# Side-chain swaps in a minibinder against an aminoglycoside phosphotransferase domain-containing protein

The target is an aminoglycoside phosphotransferase domain-containing protein from Actinomycetes.

Target sequence: MLPMGLSMLWEKTEPEQALRERFGFDRFEAAGEWVGEVLGAVWGIEAAGCGRLVISDQNAIVWVDSDRGPLVVKWSRAQGQFDRLEASAQLLRVLDERGVPVAAPIPAFDARVRVIVDGPACELSLAVLPEVTGDWLDVEDEDAVRAAGACLAELHNALAGYEDDRLIHNDIRPRPTGVPGVPPLGGKQPVHNDFRAANILTQGPKIVAVLDFDELAWGHQVEDLAQAAIYLGTRFTNWQPTSPAVRRTFREGYETVRPLSAAEHQAFEPLLRWYEQHSGF

Starting binder: SLMELAKLLIEKYKFIKRNADGAKKKELMKEFREEVEEEIGEIEEYYIDLKINLDFFKNEENKEEYEEYIEEFEEEAKEFKEIMEELMEENG

Co-folded model of the target and the binder:
Amino acid sequence: MLPMGLSMLWEKTEPEQALRERFGFDRFEAAGEWVGEVLGAVWGIEAAGCGRLVISDQNAIVWVDSDRGPLVVKWSRAQGQFDRLEASAQLLRVLDERGVPVAAPIPAFDARVRVIVDGPACELSLAVLPEVTGDWLDVEDEDAVRAAGACLAELHNALAGYEDDRLIHNDIRPRPTGVPGVPPLGGKQPVHNDFRAANILTQGPKIVAVLDFDELAWGHQVEDLAQAAIYLGTRFTNWQPTSPAVRRTFREGYETVRPLSAAEHQAFEPLLRWYEQHSGF
Amino acid sequence: SLMELAKLLIEKYKFIKRNADGAKKKELMKEFREEVEEEIGEIEEYYIDLKINLDFFKNEENKEEYEEYIEEFEEEAKEFKEIMEELMEENG
Repeated sequence: MLPMGLSMLWEKTEPEQALRERFGFDRFEAAGEWVGEVLGAVWGIEAAGCGRLVISDQNAIVWVDSDRGPLVVKWSRAQGQFDRLEASAQLLRVLDERGVPVAAPIPAFDARVRVIVDGPACELSLAVLPEVTGDWLDVEDEDAVRAAGACLAELHNALAGYEDDRLIHNDIRPRPTGVPGVPPLGGKQPVHNDFRAANILTQGPKIVAVLDFDELAWGHQVEDLAQAAIYLGTRFTNWQPTSPAVRRTFREGYETVRPLSAAEHQAFEPLLRWYEQHSGF
Repeated sequence: SLMELAKLLIEKYKFIKRNADGAKKKELMKEFREEVEEEIGEIEEYYIDLKINLDFFKNEENKEEYEEYIEEFEEEAKEFKEIMEELMEENG
């Protein structure tokens, strides 16, 4: 757990020295006051106090009490990353606008979700993160599994035609090519590529947020569906393969929103076998 | 895993050291250092997100599982950073 007050993420550097040298704040309280000013000016949020500030070479996390409740502010001074950070926030904004449950950063007055501001020492890229609460997807909850399937279909529909080369890196993992029994599947689009319990936050049977779009990749929707079906029950530890019954419920939920084409219907079982054979279980 | 990534980067470093000379070696080593710095930065951003996401979970059993993962990742990330710093401090 991160300590209260000012601390380093993992370095041995004296925290107040690092705060001054990297970000130009004389002390913890000055940084908290500055964040309050930015929240007011750019987001219209009234800050009440800052309890924790964790810093690293390029980044900070700031916990703020506010008139909107507890908030987290992230910033980065890594100017070379600013475009990617904006692209990531924009993806979440677009998905949120299209009705996909995601933890999109809170929009500023002008609707931006990642904002470059002048800090005391340098430009900083800032995002204000919402409080989202829930639990990992429970694959024993049939209604939640069905809802997760529907959610993946909504995500695939929302990502149709989306293009941003700042977000999709070369995926070095093996991909299903030449799989026996898989017909031509049509065009590719962005897919989540890591849709599993660890990245799915629920409140009862309701999906409240899909997390972690770092694995976003070009692929076919049915490939993403088959991969997710194999990995759905995995978390961060205690990895276990998803049962066939859960896989069927998940696919049924998906098809309530996006029915599979004949080609995709034919492809699903061969792709499931491929992903099972190439899994890390 | 981060240790598998460390092994790949060590092998890339050794390949450059054994197979490049003069100005090309200097160029490739500069590019290698930039690659390592970028990897450390990306690892840091991921770790930050894990710490933020910890507050999302209310179920104590799920929170304990998540905390275990964060601790394991932190240990692995610190080891990765140490390995890379030692590698890049080597002048040969």

Every structure and outcome here is a computed prediction, not a measurement of binding.

## Glu65 to Arg and Tyr69 to Arg

Swapping binder Glu65 to Arg and Tyr69 to Arg reduces predicted binding, so the starting design remains the incumbent. Glu65 normally forms a salt bridge with target Arg235, while Tyr69 rests against target Phe236. Charge repulsion near Arg235 is plausible, but the new complex cannot be modelled reliably.

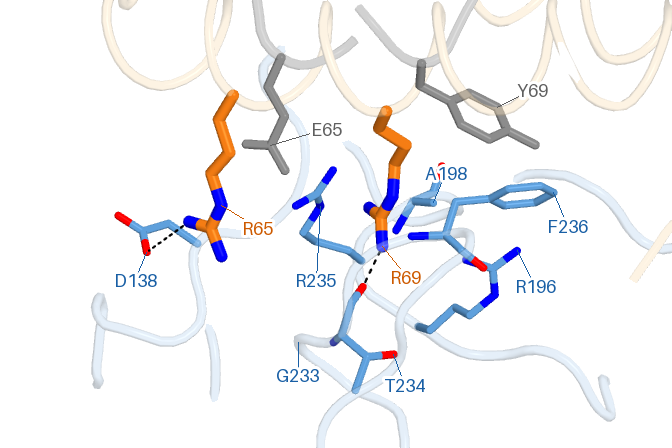
Glu65 to Arg and Tyr69 to Arg near target Arg235 and Phe236, with old side chains gray, new ones orange and target residues blue. In every panel, a dashed line is a polar contact in that particular model; the text goes by what most predictions agree on, which may be fewer bonds.

## Lys58 to Gln

With Lys58 to Gln, the modelled interaction gets stronger, and this design becomes the incumbent. The loop residue still touches target Thr133 and adds a backbone-to-backbone hydrogen bond with target Gly134. Since that bond uses no side-chain atoms, glutamine may help by letting the loop settle differently.

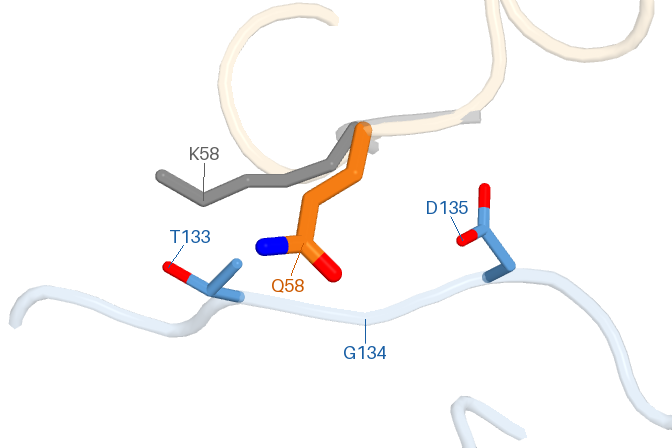
Lys58 to Gln beside target Thr133, Gly134 and Asp135.

## Phe56 to Val

Phe56 to Val gives a poorer predicted binder and is dropped. At the end of helix 2, valine retains the contacts with target Val132, Gly134 and Leu201 and also touches Thr133, so the contacts do not explain the decline. Valine's branching close to the backbone may suit this helix end poorly.

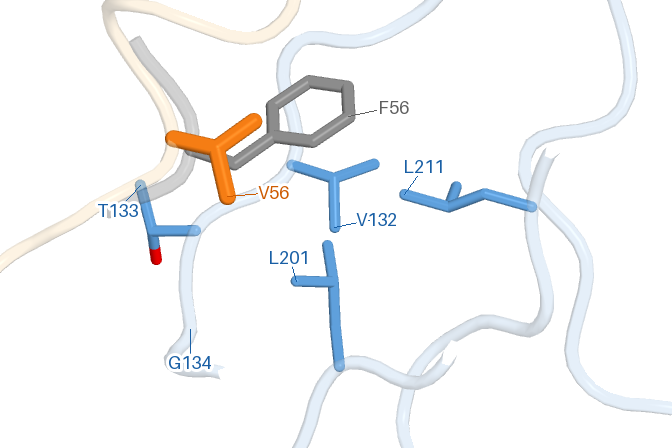
Phe56 to Val among target Val132, Thr133, Gly134 and Leu201.

## Ile52 to Leu and Phe56 to Leu

After Ile52 to Leu and Phe56 to Leu, the modelled interface deteriorates sharply, and the incumbent stays. Its Ile52, on helix 2, nestles against target Ile61, Val72, Lys74 and Leu129. This largely hydrophobic patch may be sensitive to shape, but there is no dependable new structure, and either swap could be responsible.

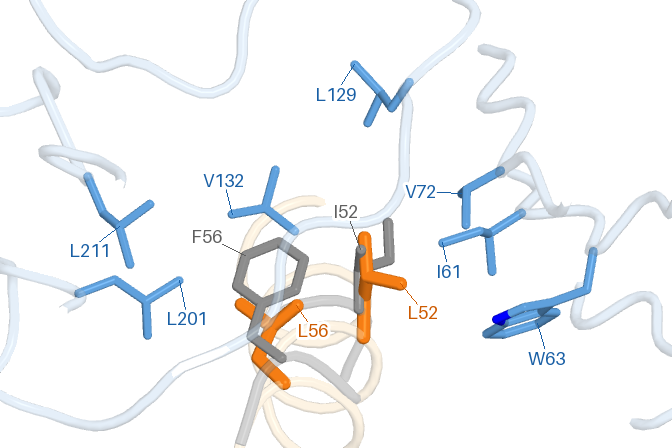
Ile52 to Leu and Phe56 to Leu with target Ile61, Val72, Val132 and Leu201.

## Phe57 to His

The design carrying Phe57 to His is predicted to bind far more weakly and is set aside. In the binder's loop, phenylalanine lies against target Asp135, Trp136 and Leu201; histidine keeps only Trp136. Binder Phe56 also loses touch with target Leu201. Histidine is aromatic too, but perhaps too polar for this spot.

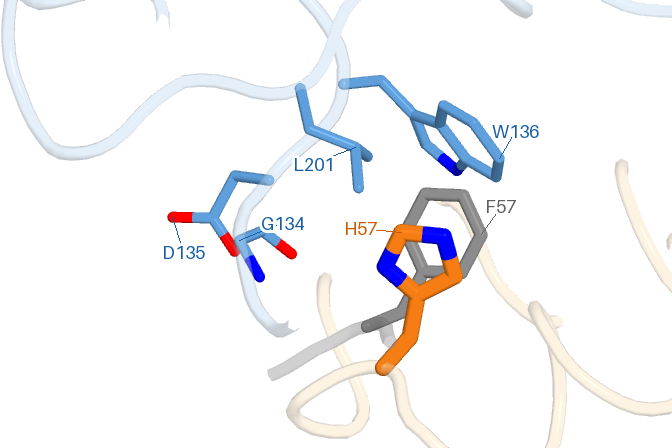
Phe57 to His near target Asp135, Trp136 and Leu201.

## Asn53 to Met

Asn53 to Met weakens the modelled interaction and is not kept. This helix 2 asparagine only grazes target Leu211, whereas methionine presses against both Leu211 and Leu201. However, binder Phe56 loses target Leu201, and binder Gln58 loses target Thr133. The longer side chain seems to gain its contacts by displacing its neighbours.

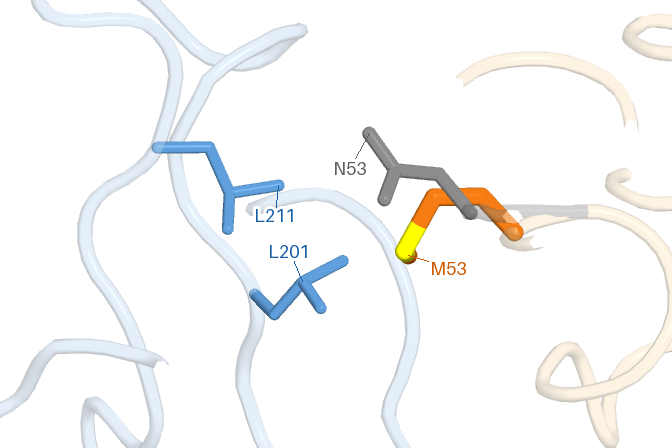
Asn53 to Met beside target Leu201 and Leu211.

## Ile48 to Trp and Lys51 to Val

Predicted binding is greatly reduced by Ile48 to Trp with Lys51 to Val, so neither helix 2 swap goes forward. Valine preserves the contact with target Leu2. Tryptophan stays on target Leu9 and Ile61 and adds a hydrogen bond to Ser56, while binder Glu44 loses its hydrogen bonds to target Gln58 and Asn59. The bulky ring may crowd that polar network, though its effect is not isolated.

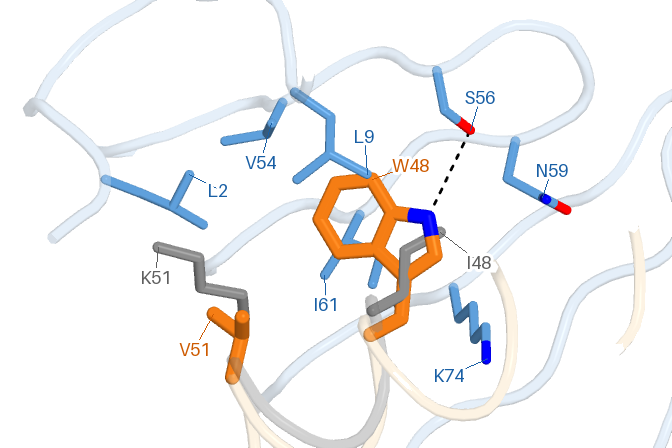
Ile48 to Trp and Lys51 to Val with target Leu2, Leu9, Ser56 and Ile61.

## Glu44 to His

Glu44 to His makes a much poorer predicted binder, and the incumbent holds. From helix 2, glutamate leans on target Trp10 and hydrogen-bonds to target Ser56, Asn59 and the Gln58 backbone. Histidine probably cannot reproduce a carboxylate's bonding pattern, although this design's placement on the target is too uncertain to check.

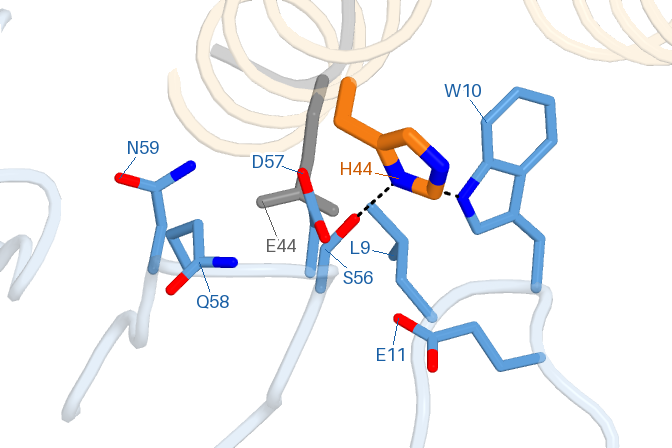
Glu44 to His near target Trp10, Ser56, Gln58 and Asn59.

## Asp55 to Arg and Asn62 to Gln

Together, Asp55 to Arg and Asn62 to Gln improve the modelled interface, giving a new incumbent. On helix 2, arginine trades a hydrogen bond to target Trp63 for contact with Val72, a hydrogen bond to the Pro130 backbone and a salt bridge with Glu131. On helix 3, glutamine stays against target Trp136 and now hydrogen-bonds to its backbone. Extra reach could help at either position.

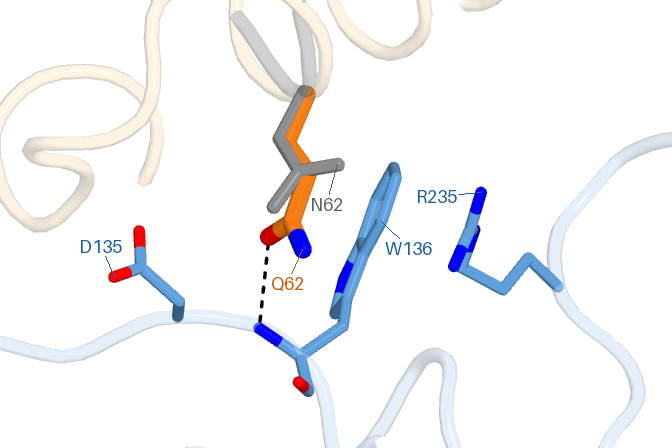
Asn62 to Gln beside target Asp135, Trp136 and Arg235.

## Lys51 to Met and Phe57 to Lys

With Lys51 to Met and Phe57 to Lys, the modelled interaction gets weaker, and both are discarded. Methionine settles onto target Leu2 and Leu9, but the new lysine leaves target Asp135, Trp136 and Leu201 for Thr133 and Gly134. Binder Arg55 also loses its salt bridge. Disruption around the loop may outweigh methionine's added packing.

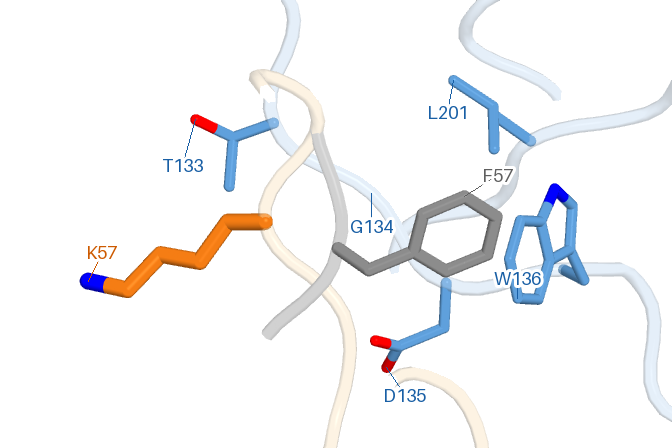
Phe57 to Lys with target Thr133, Gly134, Trp136 and Leu201.

## Gly41 to Asn and Phe56 to Gly

Combining Gly41 to Asn with Phe56 to Gly yields a better predicted binder, which takes over as incumbent. Where Gly41 only brushes target Gln81, asparagine reaches from helix 2 to touch target Gln58 and hydrogen-bond to target Asn59. Gly56 gives up packing against target Val132 and Leu201 but preserves the backbone bond to Gly134. The ring is thus dispensable in this combination, whichever swap drives the gain.

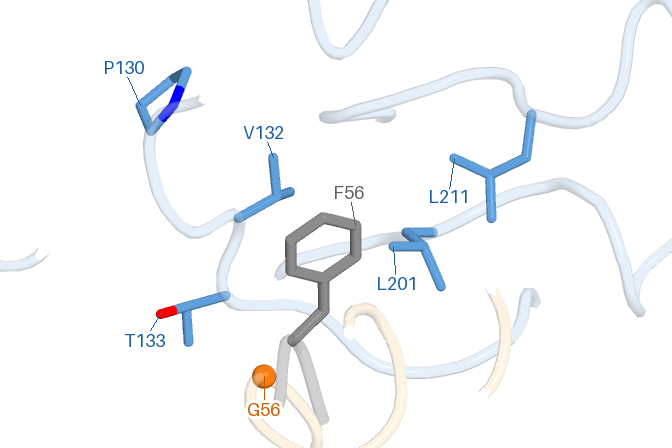
Phe56 to Gly near target Val132, Thr133 and Leu201.

## Asn41 to Ala, Arg55 to Asp, Gln58 to Lys and Gln62 to Asn

Asn41 to Ala, Arg55 to Asp, Gln58 to Lys and Gln62 to Asn jointly reduce predicted binding, leaving the incumbent in place. Position 58 keeps its contacts, but the hydrogen bonds from position 41 to target Asn59 and from position 62 to target Trp136 disappear, as does the salt bridge to target Glu131. Any of these polar losses could contribute.

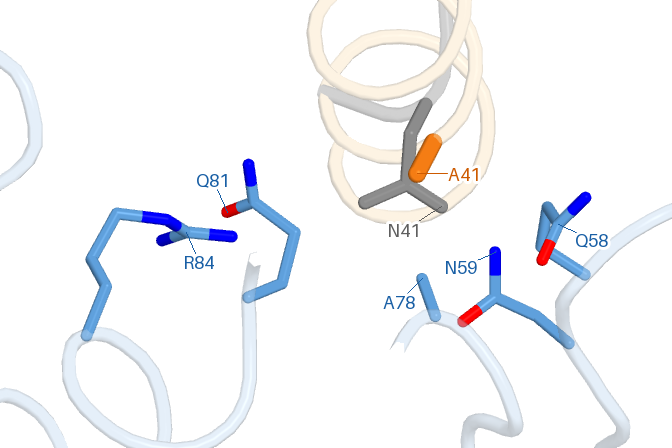
Asn41 to Ala beside target Gln58, Asn59 and Gln81.

## Ile40 to Met, Phe57 to Met, Gln58 to Lys and Tyr66 to Leu

After Ile40 to Met, Phe57 to Met, Gln58 to Lys and Tyr66 to Leu, predicted binding is essentially unchanged, so the incumbent stays. Position 40 makes no lasting target contact, Lys58 keeps glutamine's contacts, and Leu66 still meets target Trp136 and Phe236. Met57 touches only target Trp136, just like the earlier histidine, suggesting that nonpolar character matters more here than the contacts lost.

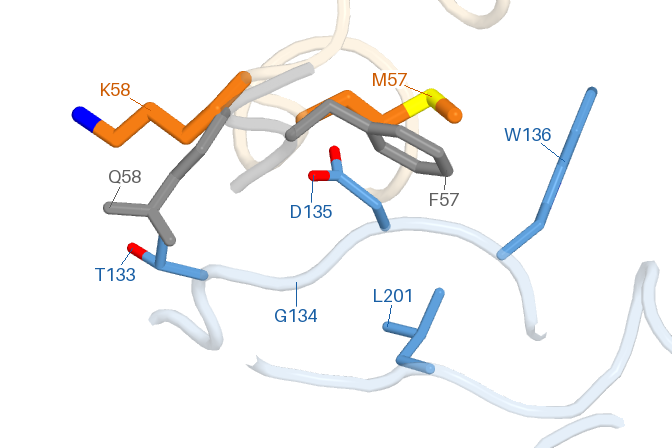
Phe57 to Met and Gln58 to Lys with target Thr133, Asp135, Trp136 and Leu201.

## Arg55 to Asp and Lys78 to Arg

Arg55 to Asp with Lys78 to Arg leaves the modelled interaction about as strong, and the design is not adopted. Position 55 sits between opposite target charges: arginine pairs with Glu131 but lies near Arg52, and aspartate does the reverse, perhaps an even trade. On helix 3, Arg78 replaces packing against target Trp10 with a hydrogen bond to its backbone.

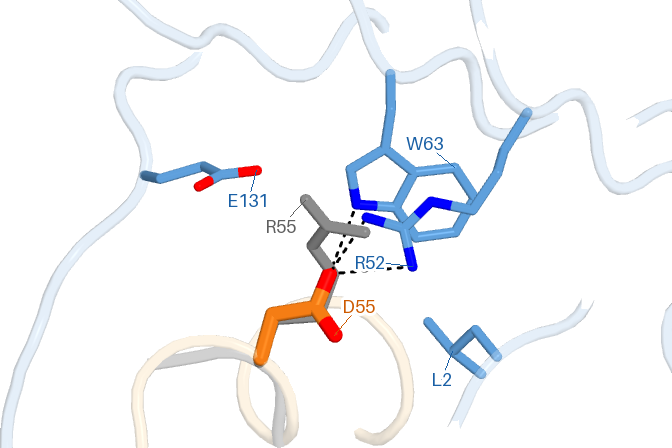
Arg55 to Asp among target Arg52, Trp63 and Glu131.

## Glu42 to Gln and Phe57 to Ser

With Glu42 to Gln and Phe57 to Ser, the modelled interface deteriorates, and neither swap is retained. Gln42 makes fuller contact with target Arg84. Serine still touches target Trp136 and hydrogen-bonds to Asp135, but no longer reaches Leu201. This fits a nonpolar preference at position 57, though the swaps cannot be separated.

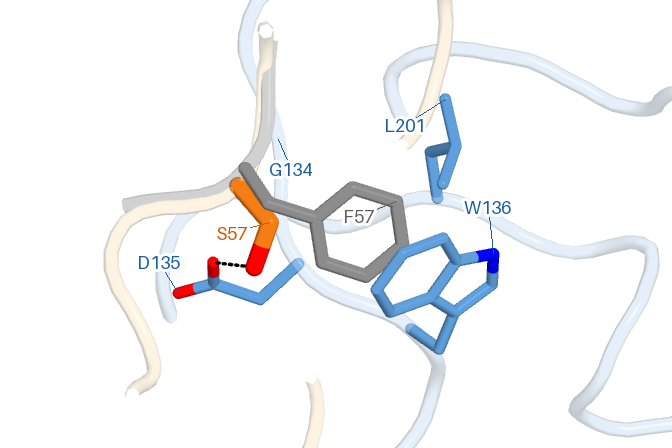
Phe57 to Ser near target Asp135, Trp136 and Leu201.

## Glu42 to Lys, Tyr47 to Met, Tyr69 to Phe and Lys78 to Arg

The design with Glu42 to Lys, Tyr47 to Met, Tyr69 to Phe and Lys78 to Arg is predicted to bind more tightly and becomes the incumbent. Lys42 has no persistent target contact, and Met47 takes tyrosine's place against target Leu9 and Trp10. Phe69 keeps target Phe236 and adds Thr237, while Arg78 both lies against target Trp10 and hydrogen-bonds to its backbone. Several small adjustments may be adding up.

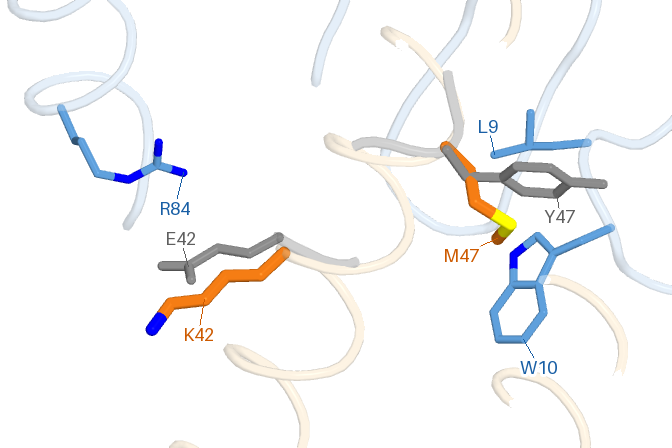
Tyr47 to Met and Glu42 to Lys with target Leu9, Trp10 and Arg84.

## What this target wants from a binder

This last incumbent is the best overall, a far better predicted binder than the start, with a confidently modelled interface. It carries Gly41 to Asn, Glu42 to Lys, Tyr47 to Met, Asp55 to Arg, Phe56 to Gly, Lys58 to Gln, Asn62 to Gln, Tyr69 to Phe and Lys78 to Arg.

Final binder: SLMELAKLLIEKYKFIKRNADGAKKKELMKEFREEVEEEINKIEEYMIDLKINLRGFQNEEQKEEYEEFIEEFEEEAREFKEIMEELMEENG

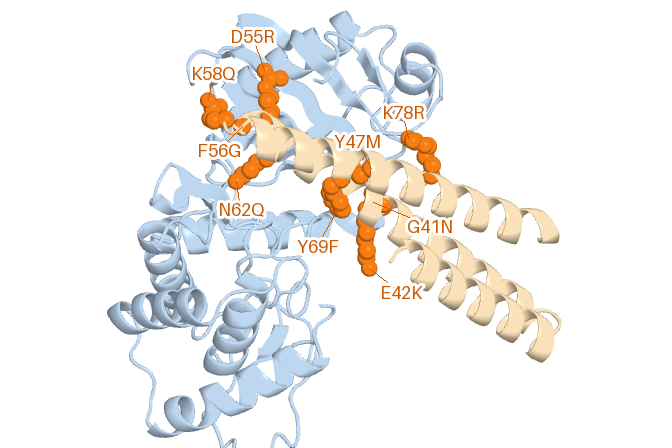
The final complex, with the target pale blue, the binder pale orange and side chains that differ from the start as orange spheres.

On helix 2, the predictions favor hydrogen-bonding side chains, Glu44 and probably Asn41, facing target Asn59 and its neighbours. They favor keeping the hydrophobic Ile48 and Ile52 against target Ile61. Binder Glu45 and Asp49 form salt bridges with target Arg84 and Lys74, respectively, but are never varied. Position 55 appears to tolerate either charge.

Around the loop, they favor backbone hydrogen bonds to target Gly134 and Asp135, a nonpolar residue at 57 and glutamine at 58, with glycine sufficient at 56. On helix 3, the favored arrangement has Gln62 bonding to target Trp136, an acidic residue at 65 beside target Arg235, and hydrophobic residues at 66 and 69 against target Phe236.

The predictions argue against His44, Met53, Val56 and polar residues at 57. Trp48, leucines at 52 and 56, and arginines at 65 and 69 also look risky, though that evidence comes only from combined swaps.